Interviewer: The site on this target, a DNA methylase adenine-specific domain-containing protein from Lactobacillales, mixes aromatic rings with charged side chains. How does a minibinder cover the greasy parts without stranding polar groups away from water?

The target is: MLKLMLDTEQRQDVFKKFLEVSTDMSKDWFNEYFQAEHADRKGFKQDFTPGSISRLLNDMTMDETTRLYYEPACGSGSLLIKAWYKMRNYQSPFSYDPRAYWYHAEELSDRAMPFLLFNMSIRGMNGVVLHGDVISREFHDVYFIRNDSSNYLAFSEVIVMPKTKTLMREYDIRKWV

The starting binder is: MLSKERRAETAEELVAFFEKLLAEASEENADFYRSLIQVLRDMGDAVFNPEKYPGKFFNIANE

Here is the predicted structure of the unmutated complex.
Amino acid sequence: MLKLMLDTEQRQDVFKKFLEVSTDMSKDWFNEYFQAEHADRKGFKQDFTPGSISRLLNDMTMDETTRLYYEPACGSGSLLIKAWYKMRNYQSPFSYDPRAYWYHAEELSDRAMPFLLFNMSIRGMNGVVLHGDVISREFHDVYFIRNDSSNYLAFSEVIVMPKTKTLMREYDIRKWV
Amino acid sequence: MLSKERRAETAEELVAFFEKLLAEASEENADFYRSLIQVLRDMGDAVFNPEKYPGKFFNIANE
Repeated sequence: MLKLMLDTEQRQDVFKKFLEVSTDMSKDWFNEYFQAEHADRKGFKQDFTPGSISRLLNDMTMDETTRLYYEPACGSGSLLIKAWYKMRNYQSPFSYDPRAYWYHAEELSDRAMPFLLFNMSIRGMNGVVLHGDVISREFHDVYFIRNDSSNYLAFSEVIVMPKTKTLMREYDIRKWV
Repeated sequence: MLSKERRAETAEELVAFFEKLLAEASEENADFYRSLIQVLRDMGDAVFNPEKYPGKFFNIANE
């Protein structure tokens, strides 16, 4: 768990300064400095990776009516950002409402997790992040990414969810680890 | 958008902030802070030298 992403005041100050340096929200600024593809703890079980299948399906099916985006094994969220940017650009500034969109990301890598949370929060997304093994469905934590406003320029809060049986049923979690 | 000088200064301020966090970080978190510091250094450099980082940090609208 990253203290920065959970401290609202410190997170907001960092985000404002970051956006002073770069305003290009279409970029995963971290992509070339970090790759999570090999961080899967069960990499020897990757005959059919959920991430590669999900990316293929998303490429084939996403359009201007899409409101739900799912990506297992998403790394720092480079493709999630591209999907977000595309869906935002289908709308006019007057019609875009971040509350109408839901981003569901799953990722095993401890190294990728802070970048994923950073990328989603700075863009004002709404969604959920499952930190753990996307194949075995054994997860360390679940984070809600919440922007409860119509303002996509607001930064999302990162909320650590309680480890309940209800959450397990909702997100197909087999075990807390 | 702020001036190039101010943007580069802000990148240096962020580097200094994360260097303090790195000094206290567990090994688990140190890789995150090192990577973020390098991103910020390169992004600050790209403010004045965008040709070294073509299309990486800025789009044409930011030029």

Designer: We can compare each candidate with its parent, the best design so far. The structures and binding effects may be plausible, but all are computed and none is measured.

Interviewer: Take M43Q. In the binder's second helix, Met43 rests against the target's Phe18, Val21, Ser22 and Trp29. What does glutamine do?

Designer: It makes a far poorer predicted binder, with no reliable bound arrangement. Glutamine is similar in length, so the likely trouble is a polar amide in a largely hydrophobic pocket.

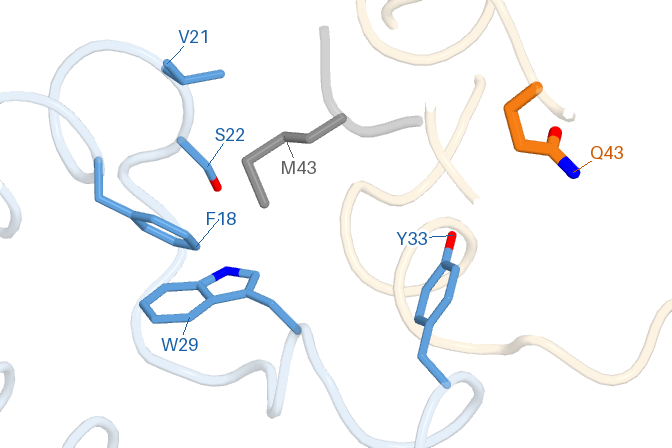
M43Q, overlaid on the parent's pose, with the old side chain gray, the new one orange, and target Phe18, Val21, Ser22, Trp29 and Tyr33 blue. The close-ups each come from a single predicted structure, whose polar contacts are dashed; the text goes by what most predictions agree on, which may be fewer bonds.

Interviewer: What about A11E? Ala11, in the binder's first helix, touches target Val21.

Designer: This is predicted to impair binding severely, and no convincing complex emerges. Glutamate probably forces bulk and charge into a close, nonpolar contact.

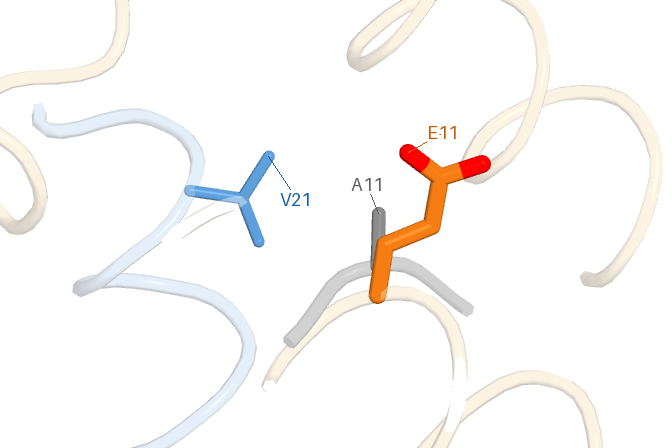
A11E, overlaid on the parent's pose, beside target Val21.

Interviewer: S35I changes a second-helix serine lying against target Phe115.

Designer: That candidate is a far better predicted binder and becomes the parent. Isoleucine keeps the contact and also reaches target Phe34 and Glu37. Its branched hydrocarbon seems to fill space beside the rings that serine leaves open.

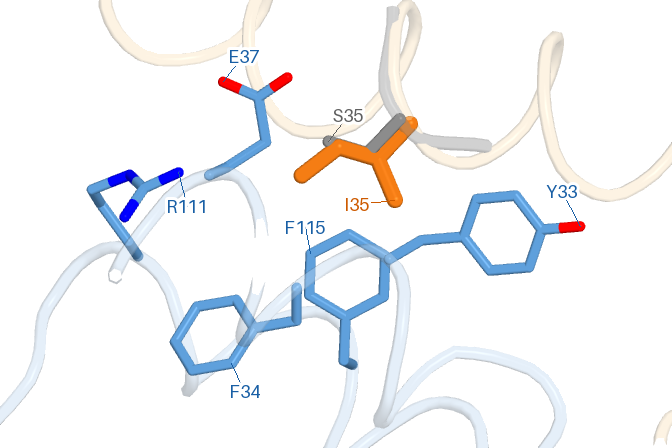
S35I among target Tyr33, Phe34, Glu37, Arg111 and Phe115.

Interviewer: And R7A? The first helix's Arg7 leans on target Val21 and hydrogen-bonds to its backbone.

Designer: The edit is predicted to impair binding. Alanine only grazes target Glu20 and Val21, so the cost probably comes from losing arginine's reach and hydrogen bond.

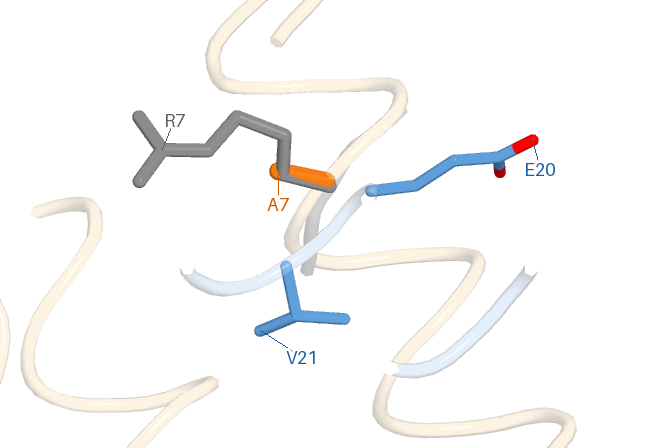
R7A beside target Glu20 and Val21.

Interviewer: Asn29, early in the binder's second helix, hardly meets target Leu2. How does N29S fare?

Designer: Predicted binding is about the same, so the parent stays. Serine hydrogen-bonds to the backbone of target Met1, but that may merely replace a bond to water.

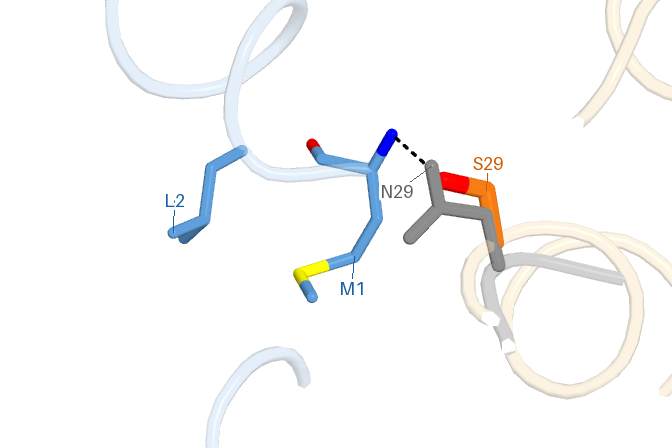
N29S near target Met1 and Leu2.

Interviewer: And N29L, at that same glancing contact?

Designer: It gives a much poorer predicted binder, with no trustworthy placement on the target. Since asparagine and serine are both tolerated, I infer that this spot suits a compact polar group better than a bulky hydrocarbon.

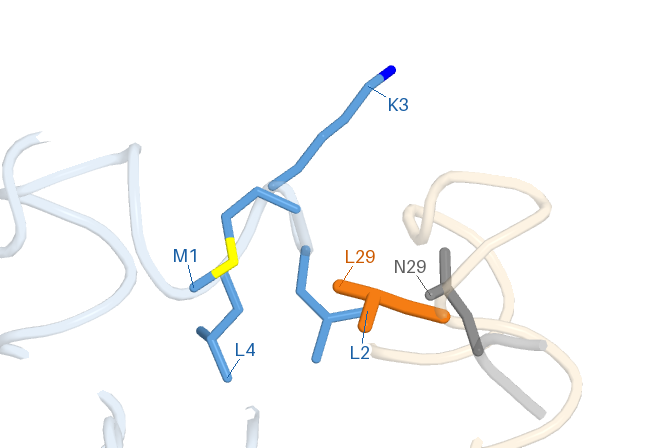
N29L, overlaid on the parent's pose, near target Met1, Leu2, Lys3 and Leu4.

Interviewer: N59G is in the binder's tail loop, where Asn59 just brushes target Asp24.

Designer: Predicted binding barely moves, and the edit is not kept. Glycine hydrogen-bonds to Asp24 through its backbone, which suggests the asparagine side chain is dispensable.

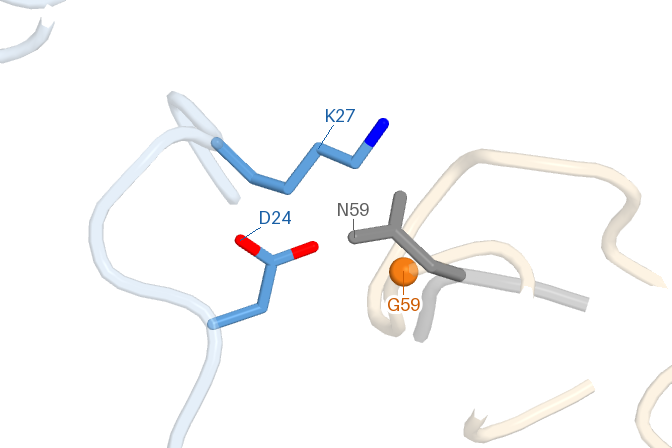
N59G near target Asp24 and Lys27.

Interviewer: What happens with V39F? The second helix's Val39 sits against target Phe30 and Tyr33.

Designer: It is predicted to impair binding greatly. The ring adds target Phe18, Ser22 and Trp29 to those contacts, but binder Met43 loses Phe18 and Trp29, and binder Arg7 loses its bond to the target backbone. Phenylalanine apparently competes for space that methionine already fills.

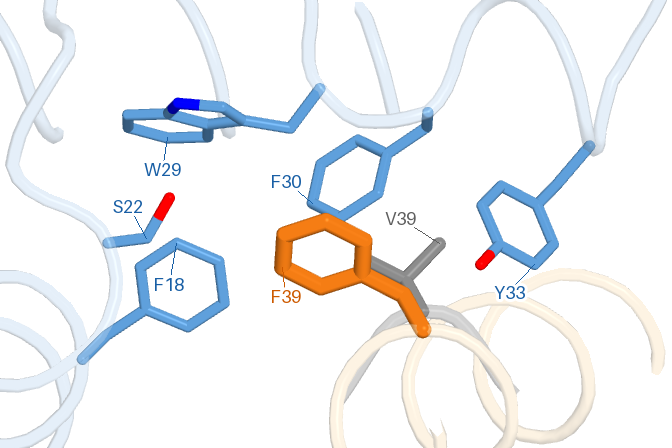
V39F among target Phe18, Ser22, Trp29, Phe30 and Tyr33.

Interviewer: T10N alters a first-helix threonine touching target Lys17 and Val21.

Designer: This is about as good a predicted binder as the parent, which stays. Asparagine gives up that packing and hydrogen-bonds to target Glu20, perhaps an even trade.

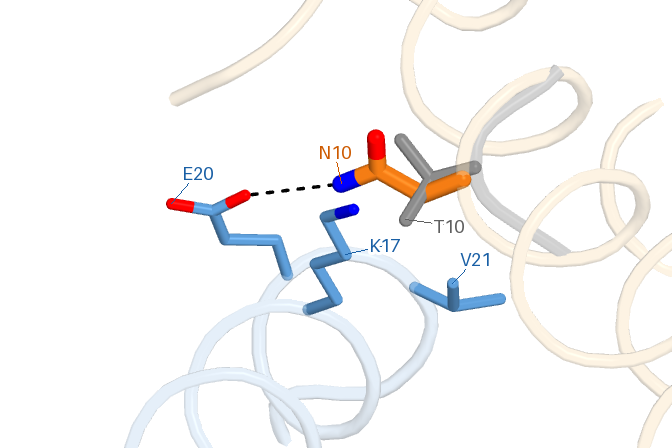
T10N beside target Lys17, Glu20 and Val21.

Interviewer: Farther along that helix, binder Phe17 meets target Gln10 and Val14. What of F17N?

Designer: Predicted binding is essentially unchanged, and the parent stands. Asparagine finds no lasting partner, and binder Leu14 loses target Phe18, while binder Phe32 and Tyr33 pick up target Leu4 and Leu2, respectively. Those shifts may cancel, or the ring may contribute little.

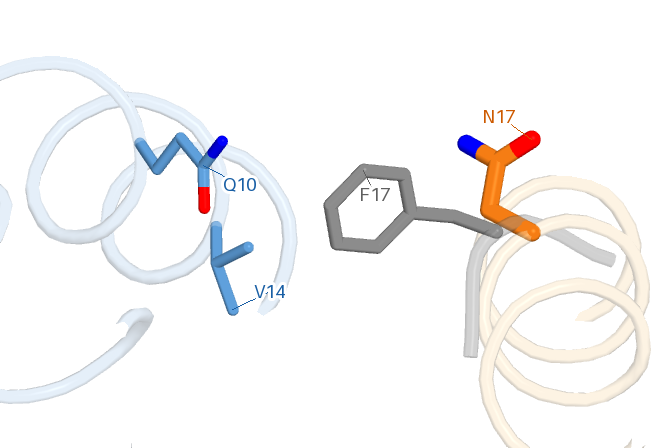
F17N near target Gln10 and Val14.

Interviewer: F32Q replaces a second-helix ring resting on target Pro114 and Phe115.

Designer: It is predicted to improve binding, and joins S35I in the parent. Glutamine keeps both contacts, adds target Met1 and Arg111, and hydrogen-bonds to the backbone of target Asp110 and Arg111. The amide likely satisfies polar groups that a ring cannot, although contacts also shift elsewhere.

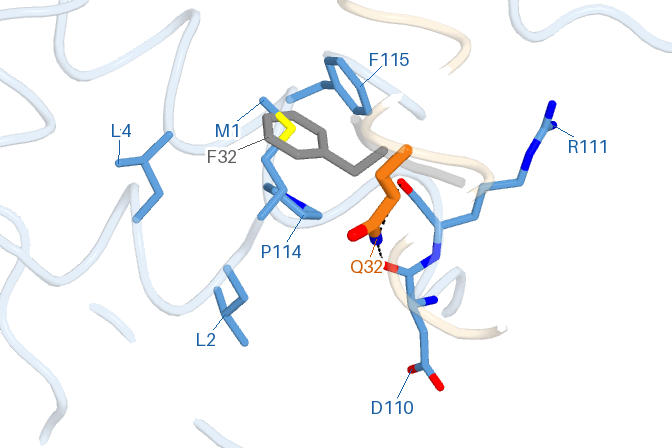
F32Q among target Met1, Leu2, Leu4, Asp110, Arg111, Pro114 and Phe115.

Interviewer: Next door, the binder's own Tyr33 lies against target Met1 and hydrogen-bonds to its backbone. What does Y33H do?

Designer: The result is a poorer predicted binder. Histidine preserves the hydrogen bond but loses the packing, so the larger ring's surface probably matters.

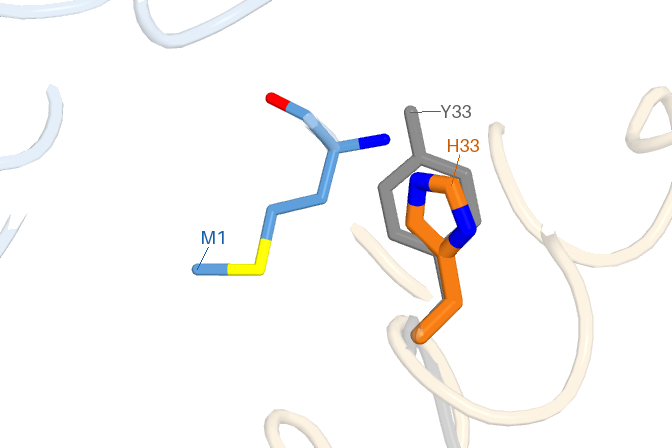
Y33H beside target Met1.

Interviewer: How about N59F, where the binder's loop asparagine still only skims target Asp24?

Designer: That is predicted to impair binding. Phenylalanine makes no stable contact with the target. With glycine tolerated, a large exposed ring may be unsettling the loop, but the contacts alone don't explain the loss.

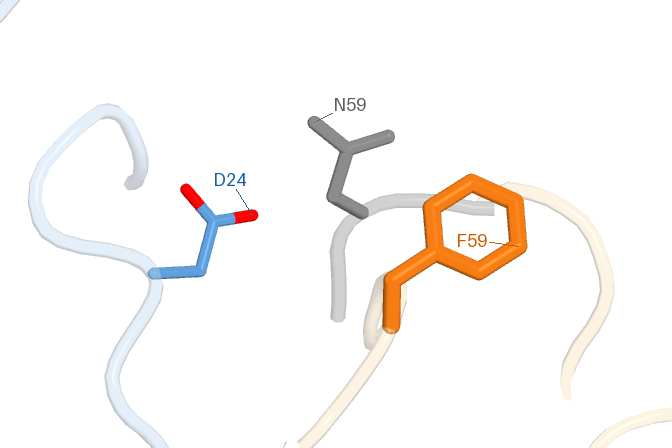
N59F near target Asp24.

Interviewer: D42K reverses a charge in the second helix, where Asp42 touches and hydrogen-bonds to target Tyr33.

Designer: Predicted binding stays roughly level, so aspartate remains. Lysine keeps the hydrogen bond and forms a salt bridge with target Glu32. Any gain may be offset as binder Arg7 and Met43 lose some packing and binder Glu28 nears the like-charged target Asp110.

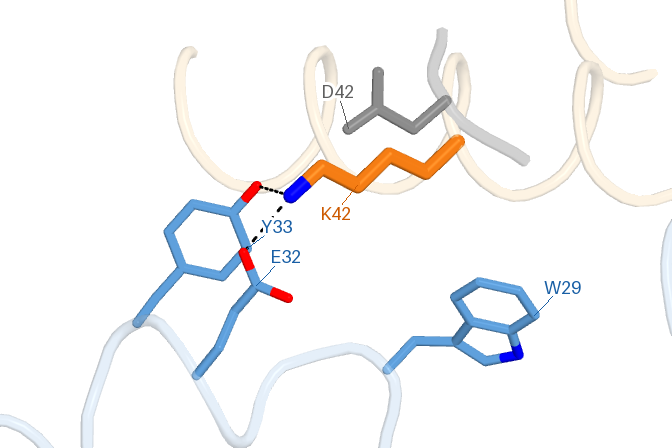
D42K near target Trp29, Glu32 and Tyr33.

Interviewer: And T10Y? In this parent, binder Thr10 contacts target Lys17, Glu20 and Val21, with a hydrogen bond to Glu20.

Designer: Tyrosine makes a poorer predicted binder. It still touches Lys17 and Glu20 but loses both Val21 and the hydrogen bond. Asparagine makes that bond and is tolerated, so a short polar side chain seems to fit better.

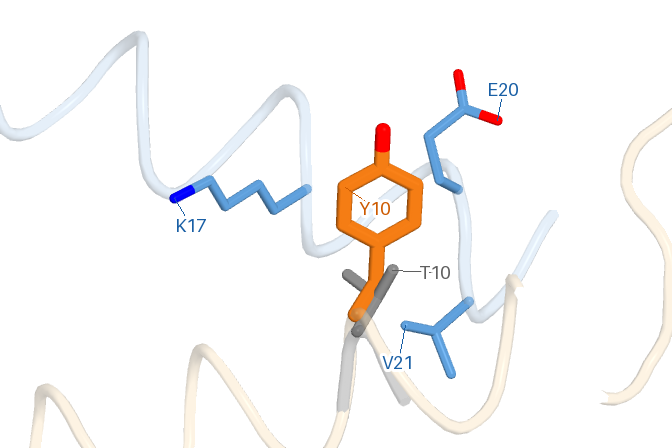
T10Y beside target Lys17, Glu20 and Val21.

Interviewer: F58Q changes a ring in the binder's tail loop that lies on target Ser22.

Designer: This candidate is a better predicted binder, and the edit is kept. Glutamine scarcely reaches target Lys27, so its own contacts don't explain the gain. A polar residue here may let the tail settle more comfortably.

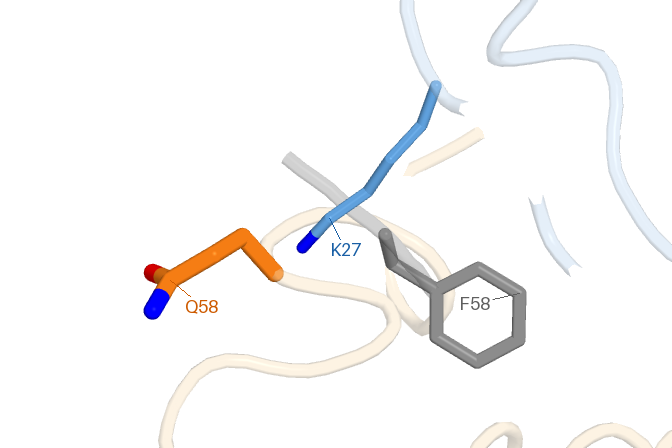
F58Q, with the parent overlaid on the new pose, near target Lys27.

Interviewer: Which design comes out best overall?

Designer: The one carrying S35I+F32Q+F58Q. It is a far better predicted binder than the start, with a confidently modelled interface.

Its sequence is: MLSKERRAETAEELVAFFEKLLAEASEENADQYRILIQVLRDMGDAVFNPEKYPGKFQNIANE

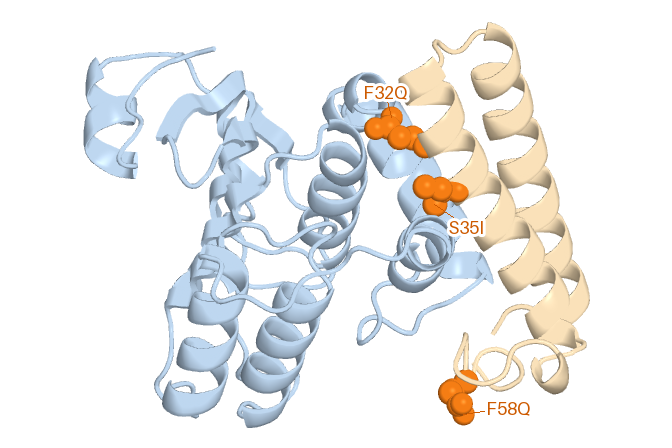
The whole final complex, with the target pale blue, the binder pale orange and the side chains of S35I+F32Q+F58Q as orange spheres.

Interviewer: So what does this target want from a binder?

Designer: The predictions favor a hydrophobic center of carefully sized side chains. On the binder's second helix, Ile35 meets target Phe34 and Phe115, Val39 meets target Phe30 and Tyr33, and Met43 meets target Phe18 and Val21. The first helix brings the small Ala11 up against that same valine.

Around this center, they favor side chains that hydrogen-bond to the target's backbone: the binder's long Arg7, its Gln32 and its Tyr33, the latter two also supplying packing. Binder positions 10 and 29 suit compact polar residues, and 58 prefers glutamine to phenylalanine. Positions 17 and 42 tolerate the one substitution tried at each.

They argue against a polar amide at binder position 43, glutamate at 11, smaller replacements at 7 and 33, leucine at 29, and large rings at 10, 39 or 59. An added contact does not by itself improve predicted binding, especially when it costs a neighbor its fit.